The binder covers a stretch of beta strands on RcsF, the Rcs stress response protein of Shewanella, together with the adjoining loops. Hydrophobic side chains lie among polar and charged ones along the strands, and the loops carry several acidic residues.

The target sequence: MKVAFPVVSLSLLLLSGCSNYTFHSNLDKDEINNYFKPSQVTLYENRMPDAPYTALGMIEGTDCQIDENASPASVANARTDARRKAADKNANGIIMQKCAAIPEPAEGCFTRTLCIGQAIKVSGQ

The starting design, a 67-residue minibinder with three helices: QRRRRQRRRFQRRARRVARYFERYNQENGQQQGGDEQQFQQFVQQVEQEEDEDDEEDFRMFKRFMAS

A model of the two together, with the target as the first chain:
Amino acid sequence: MKVAFPVVSLSLLLLSGCSNYTFHSNLDKDEINNYFKPSQVTLYENRMPDAPYTALGMIEGTDCQIDENASPASVANARTDARRKAADKNANGIIMQKCAAIPEPAEGCFTRTLCIGQAIKVSGQ
Amino acid sequence: QRRRRQRRRFQRRARRVARYFERYNQENGQQQGGDEQQFQQFVQQVEQEEDEDDEEDFRMFKRFMAS
Repeated sequence: MKVAFPVVSLSLLLLSGCSNYTFHSNLDKDEINNYFKPSQVTLYENRMPDAPYTALGMIEGTDCQIDENASPASVANARTDARRKAADKNANGIIMQKCAAIPEPAEGCFTRTLCIGQAIKVSGQ
Repeated sequence: QRRRRQRRRFQRRARRVARYFERYNQENGQQQGGDEQQFQQFVQQVEQEEDEDDEEDFRMFKRFMAS
């Protein structure tokens, strides 16, 4: 019966090890917030929010194919860039008004896409 | 560095294009892009106002609206 005490003590050490594990990488709080903020922005394309909202100003998202051999600029990437910029304004939504590829290479881009919308704060979200 | 500078240049121009887009919507309604006559009147108005520094921005706006 004396073996039971050593087993219980070892189990407690394992629990302490798991409990003391914290995520302390080189990422600080601002980097973590910037990484997750865009996913919290709802895109309203061809629809309006279901609740009242405050307009926070126009925003734009861009995509640029810098390398000739890279994938073409996409509207999806421009949408993601718009969500990042809206999050920087503390928006929780975008009423997306127009997305398009812009013809002709320029600005060092082989292909370019642009989205323009209204950053908003929707109540109760 | 050249990639970062080029990307920033496009982003700044895109922001100015968004200001033309906002102005167009305010002057011609927010429901849609308006009809072709409203757009061409807006274009003529802005082209009388723009200087050389704004010319590329407005050219990009026109291409964006036509796409």

All structures here were predicted, and all outcomes were calculated from their interfaces rather than measured. Each step mutated the template, meaning the best design so far, and was compared with it. Mutated residues belong to the binder, and the partners they touch belong to RcsF.

The first step was Arg3Trp/Gln6Tyr/Arg63Lys. In helix 1, Arg3 lay against Ile66 and Gln6 against Gly108, while Arg63 in helix 3 formed a salt bridge with Glu104. Computed binding fell sharply. The variant could not be placed reliably, so crowding of the target's loops by the new rings is only a guess.

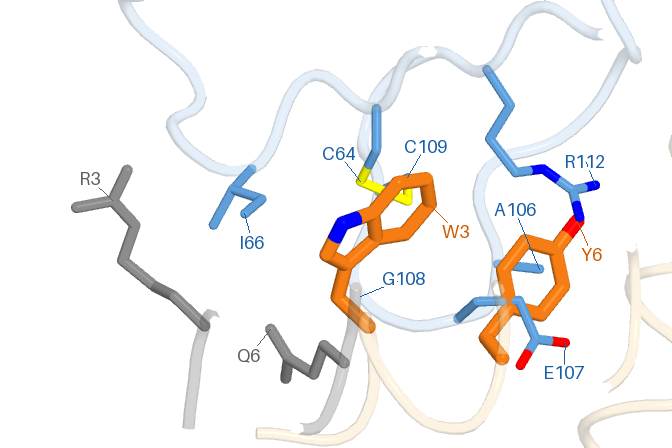
Arg3Trp/Gln6Tyr overlaid on the template's pose near Ile66 and Gly108, with old side chains gray, new ones orange and target residues blue. The close-ups each come from a single predicted structure, whose polar contacts are dashed; only those that persist from model to model count as bonds in the text.

Arg7Leu/Ala18Leu/Phe64Ala changed an arginine touching Ile66, an alanine touching Ile116, and a helix 3 ring covering Lys98, Ala100, Leu114 and Ile116. Computed binding went down. Leu7 met Cys64 and Leu18 spread over Met58, Ile59 and Ile116, but Ala64 made no lasting contact, and binder Arg15 lost its salt bridge to Glu60. Those losses probably outweighed the new packing.

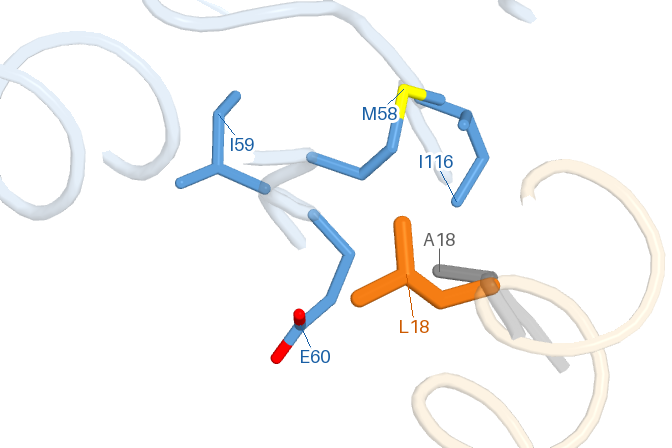
Ala18Leu beside target Met58, Ile59, Glu60 and Ile116.

Next came Phe10Tyr/Arg15Tyr/Val17Met, all in helix 1. Phe10 sat among Thr62, Ile102, Glu107, Cys109 and Arg112, Arg15 paired with Glu60, and Val17 grazed Leu114 and Ile116. A large drop in computed binding followed, with no dependable pose. Burying a hydroxyl or removing the charge pair could each have contributed.

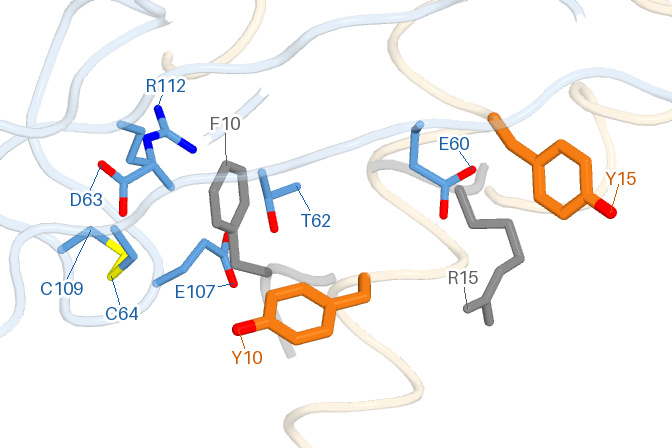
Phe10Tyr/Arg15Tyr overlaid on the template's pose near target Glu60, Thr62 and Arg112.

In Phe21Glu/Met65Glu, the helix 1 phenylalanine had rested on Met58, Gln97, Lys98 and Ile116, while the helix 3 methionine only brushed Lys98. Computed binding went down steeply, and the binder's placement became uncertain. A carboxylate is costly to strip of water, and probably suited this partly greasy patch poorly.

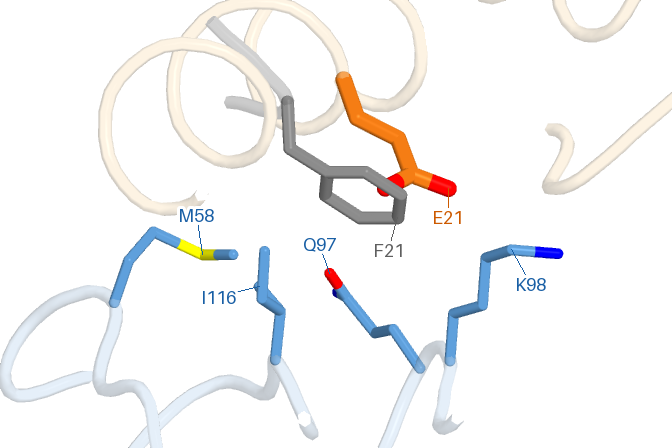
Phe21Glu overlaid on the template's pose near target Met58, Lys98 and Ile116.

Gln6Arg/Asp51Gly altered the glutamine beside Gly108 and a loop aspartate with no regular partner. The variant lost much of its computed binding and had no trustworthy pose. The contacts do not explain so large an effect.

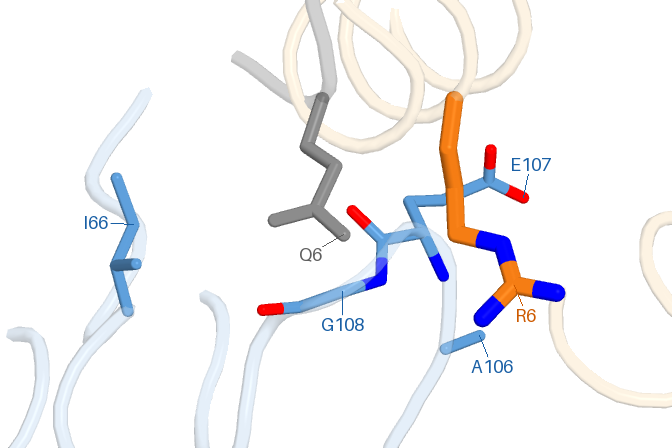
Gln6Arg overlaid on the template's pose near target Ile66 and Gly108.

Arg15Glu/Ala18His replaced the salt bridge partner of Glu60 and the alanine on Ile116. Computed binding dropped a long way. His18 touched Met58 and hydrogen-bonded to Glu60, but Glu15 put a negative charge beside that same carboxylate, making repulsion the likely cause.

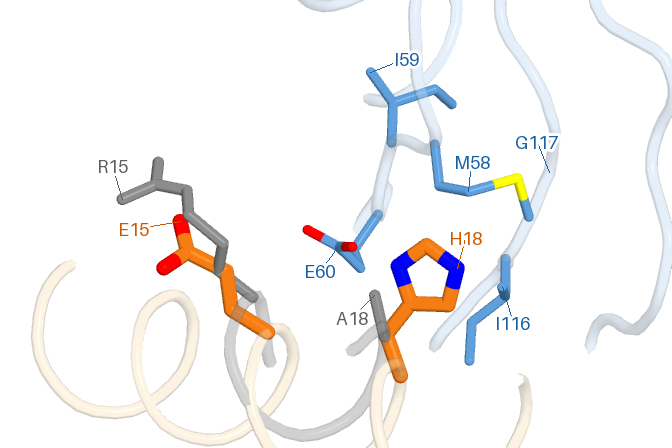
Arg15Glu/Ala18His beside target Met58 and Glu60.

With Arg3Ile/Asn25Lys/Phe64Met, the affected contacts were Arg3 on Ile66, the light touch of helix 1 Asn25 on Gln97, and Phe64 on the patch around Leu114. Computed binding was far lower. No convincing pose emerged, so the loss cannot be assigned to any one mutation.

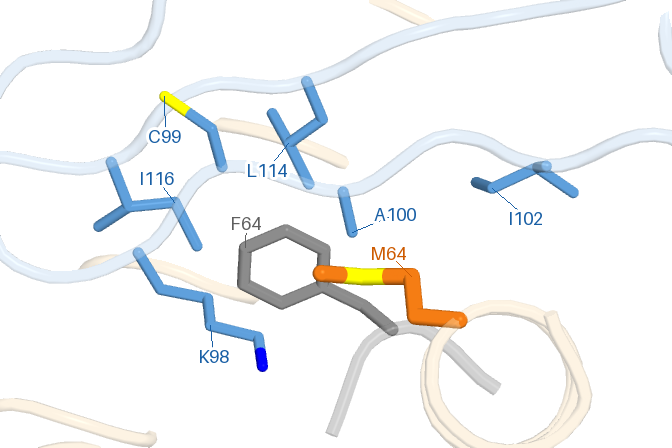
Phe64Met with target Lys98, Ala100, Leu114 and Ile116.

Ala14Glu/Ser67Ile changed a helix 1 alanine just within reach of Glu60, Thr62 and Leu114, and the terminal serine, which hydrogen-bonded to the Ala101 backbone. Computed binding fell heavily, leaving the pose unresolved. Glutamate may have been too long and too close to Glu60, and isoleucine lacks the serine's hydroxyl.

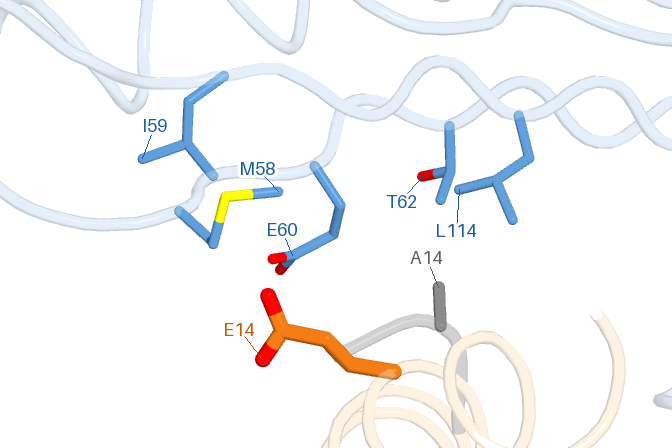
Ala14Glu overlaid on the template's pose near target Glu60, Thr62 and Leu114.

Ala14Pro/Phe21Trp involved the same alanine and the ring on Met58, Gln97, Lys98 and Ile116. This sent computed binding far down, without a reliable placement. Proline tends to break a helix, and tryptophan may have been too bulky for its site.

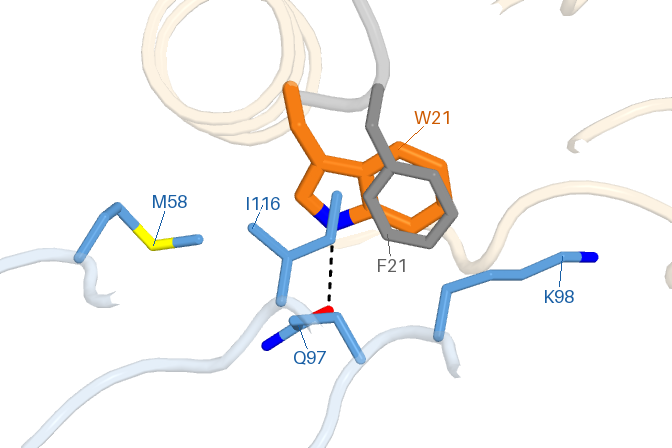
Phe21Trp with target Met58, Gln97, Lys98 and Ile116.

Before Ala18His/Met60Ile, Ala18 touched Ile116 and Met60, in helix 3, touched Ile102. Computed binding stayed about level, and the template was kept. In a shifted pose, His18 hydrogen-bonded to Glu60, Gln97 and the Ile59 backbone, while Ile60 still met Ile102. The new bonds may only have repaid the cost of burying polar groups. Histidine being tolerated here also points to Arg15Glu as the earlier problem.

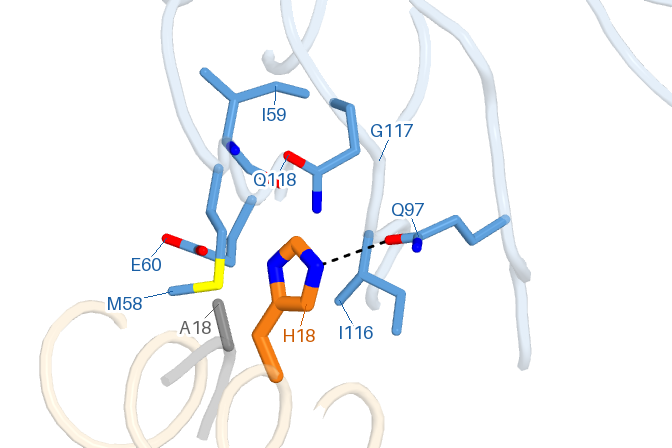
Ala18His with target Ile59, Glu60 and Gln97.

Ala14His/Ala18Trp put rings in place of the alanines near Leu114 and Ile116, one helical turn apart. Computed binding plunged, and no clear pose remained. Every replacement of Ala14 had now accompanied a large loss, suggesting that it needs to stay small and helix-friendly, although it was never changed alone.

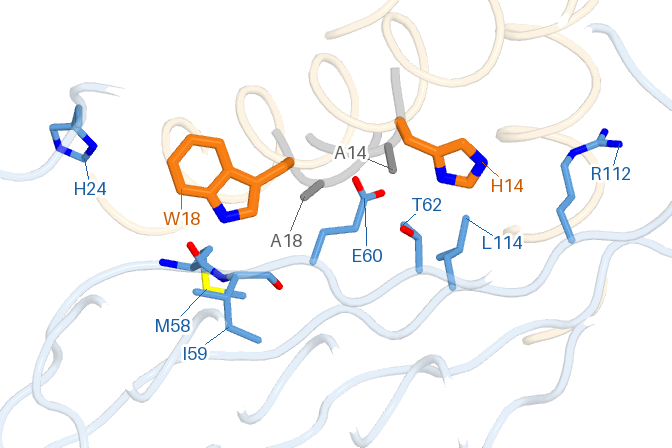
Ala14His/Ala18Trp with target Met58, Glu60, Thr62 and Leu114.

Phe10Trp/Gln30Phe enlarged the ring lying among Thr62, Ile102 and Arg112, and replaced a loop glutamine that had no steady partner. Computed binding went up, and this became the template. Trp10 kept the old contacts, reached Thr113 and Leu114, and hydrogen-bonded to the backbone of Asp63 and Thr113. Phe30 settled on Ile95 and Gln97, and binder Arg3 gained a salt bridge to Asp67. The indole's larger face and NH group probably helped, as may the new loop anchor.

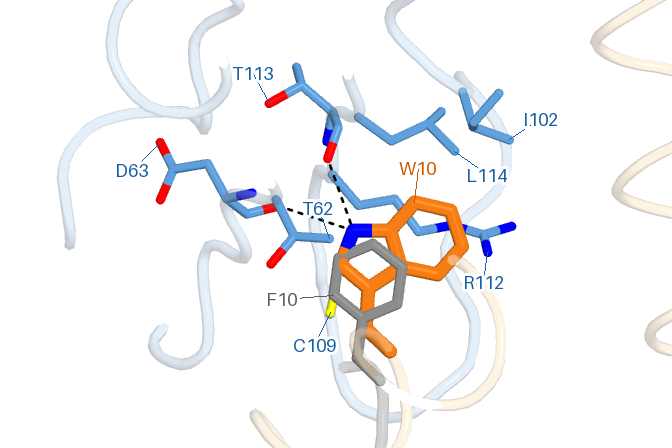
Phe10Trp among target Thr62, Asp63, Thr113 and Leu114.

Trp10Phe/Asn25His/Phe39Leu took that indole out again. In the new template, Asn25 hydrogen-bonded to Gln97, and Phe39 of helix 2 covered Lys98, Ala100, Ile102 and Leu114. Computed binding declined, and the pose moved. His25 kept the bond to Gln97, but Phe10 lacked the backbone hydrogen bonds and Leu39 no longer held the target. Either loss could account for the decline.

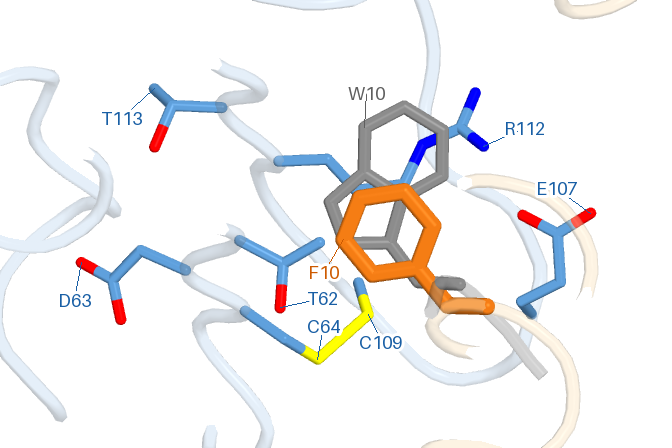
Trp10Phe among target Thr62, Asp63, Arg112 and Thr113.

Arg3Met/Gln40Phe/Gln44Lys changed the arginine on Ile66 and Asp67, plus two helix 2 glutamines: Gln40 bonded to the Ala101 backbone and touched Pro103, and Gln44 touched Glu104. Computed binding hardly moved, so the template stood. Met3 kept only Ile66, Phe40 lay on Ile102 and Pro103, and Lys44 scarcely reached Glu104. Added packing seems to have offset the lost polar contacts.

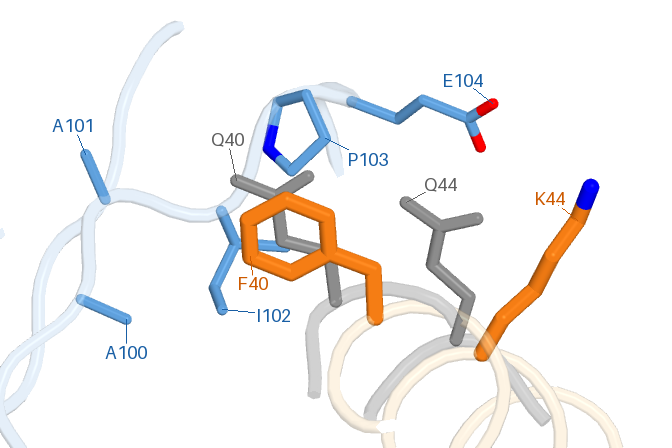
Gln40Phe/Gln44Lys beside target Ile102, Pro103 and Glu104.

Arg7Gln/Arg9Phe/Glu22Val replaced helix 1 residues resting on Ile66, Glu107 and Met58, respectively. Computed binding sank severely, with no credible pose to inspect. Removing positive charge near the target's acidic loops is one possible cause.

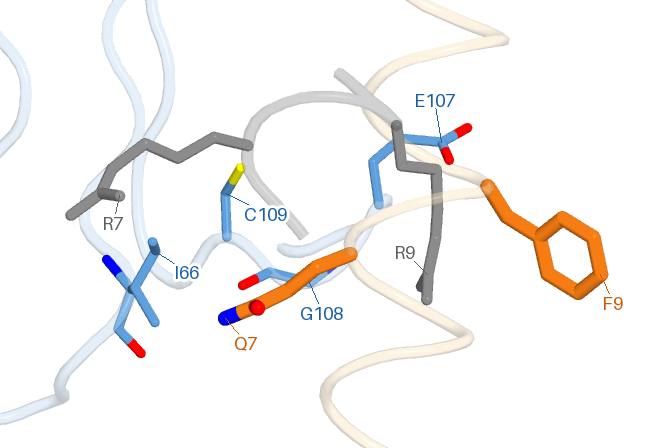
Arg7Gln/Arg9Phe overlaid on the template's pose near target Ile66 and Glu107.

In Arg15Ala/Glu47Gln, the arginine had lain against Glu60, and the helix 2 glutamate had paired with Arg112 while sitting close to Glu107. Computed binding came out lower. Ala15 barely reached Glu60 and Gln47 had no stable partner, suggesting that charge complementarity was worth more than relief from the repulsion with Glu107.

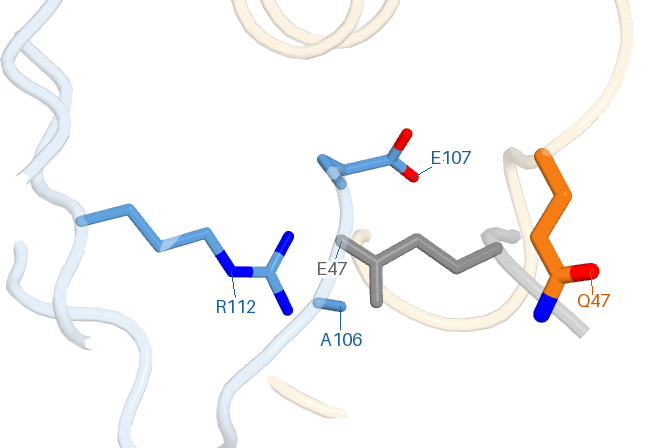
Glu47Gln near target Glu107 and Arg112.

Ala18Asn/Arg63Tyr/Phe64Val changed the alanine on Ile116, an arginine by now without a steady contact, and a phenylalanine that touched only Lys98. Computed binding rose, and all three mutations entered the template. Asn18 hydrogen-bonded to Glu60 and the Met58 backbone while keeping Ile116. Tyr63 bonded to the Ala101 backbone and lay on Ile102, and Val64 met Ala100. Binder Phe30 also reached Met58 and Gln118, and binder Gln32 the Tyr44 backbone. A compact amide and a ring with a hydroxyl plausibly suit these mixed sites, though no mutation was isolated.

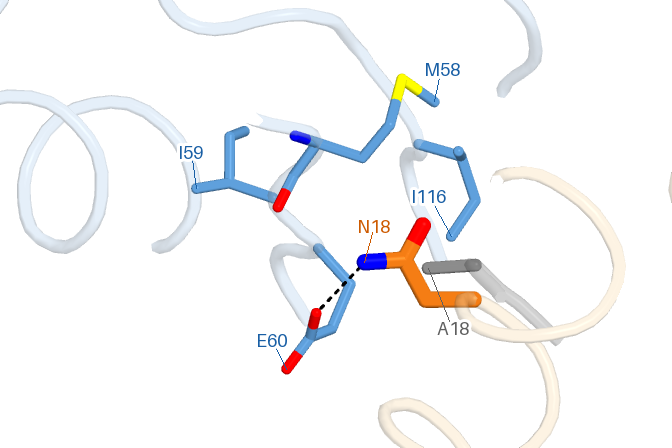
Ala18Asn beside target Met58, Glu60 and Ile116.

Gln6Glu/Gln32Leu/Ser67Gln altered a glutamine now on Ile66, a loop glutamine bonded to the backbone of Tyr44, Arg47 and Met96, and a serine whose backbone bonded to Lys98. Computed binding went down greatly. The pose shifted, Glu6 lay against Glu107 and Gly108, Leu32 touched only Gln118, and Gln67 skimmed Lys98 and Ala100. Binder Trp10 also lost its hold on Asp63 and Ile102. Leucine cannot reproduce the amide's hydrogen bonds, which probably loosened the loop, and the added acid may have hurt too.

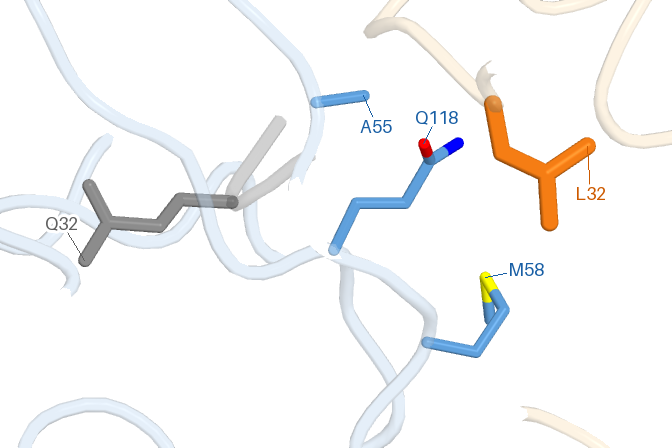
Gln32Leu near target Ala55, Met58 and Gln118, with the template overlaid on the new pose.

The best design carried Phe10Trp/Ala18Asn/Gln30Phe/Arg63Tyr/Phe64Val, and its computed binding was far above that of the start.

Its sequence: QRRRRQRRRWQRRARRVNRYFERYNQENGFQQGGDEQQFQQFVQQVEQEEDEDDEEDFRMFKYVMAS

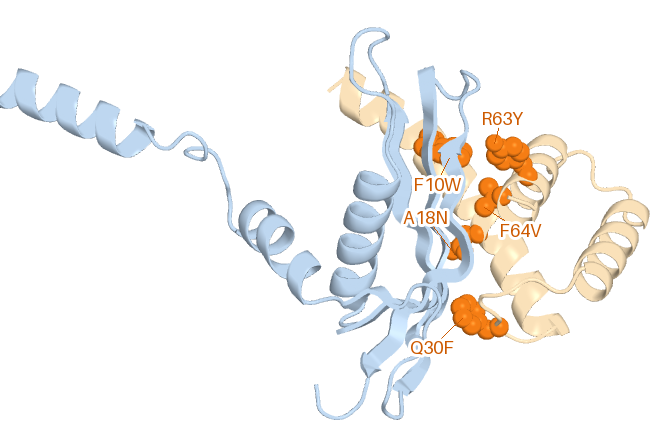
The final complex, with the target pale blue, the binder pale orange and side chains that differ from the start as orange spheres.

The predictions favor a binder that combines aromatic packing with hydrogen bonds to the RcsF backbone. Helix 1 carries much of the interface, with tryptophan at position 10 beside target Thr62 and Thr113, a compact polar residue such as asparagine at 18, and phenylalanine at 21 over target Ile116. Arginines at 9, 13 and 15 complement target Glu107 and Glu60, whereas the one at 3 appeared replaceable. In the binder's loop, the models favor a ring at 30 and glutamine at 32. In helix 3 they favor tyrosine at 63 and a hydrophobic residue at 64, where valine sufficed.

Because mutations always came in groups, these preferences remain inferences. The predictions argue against an acid facing target Glu60, anything bulky or helix-breaking at binder position 14, a charge or larger ring at 21, and removal of the amides at 6 and 32.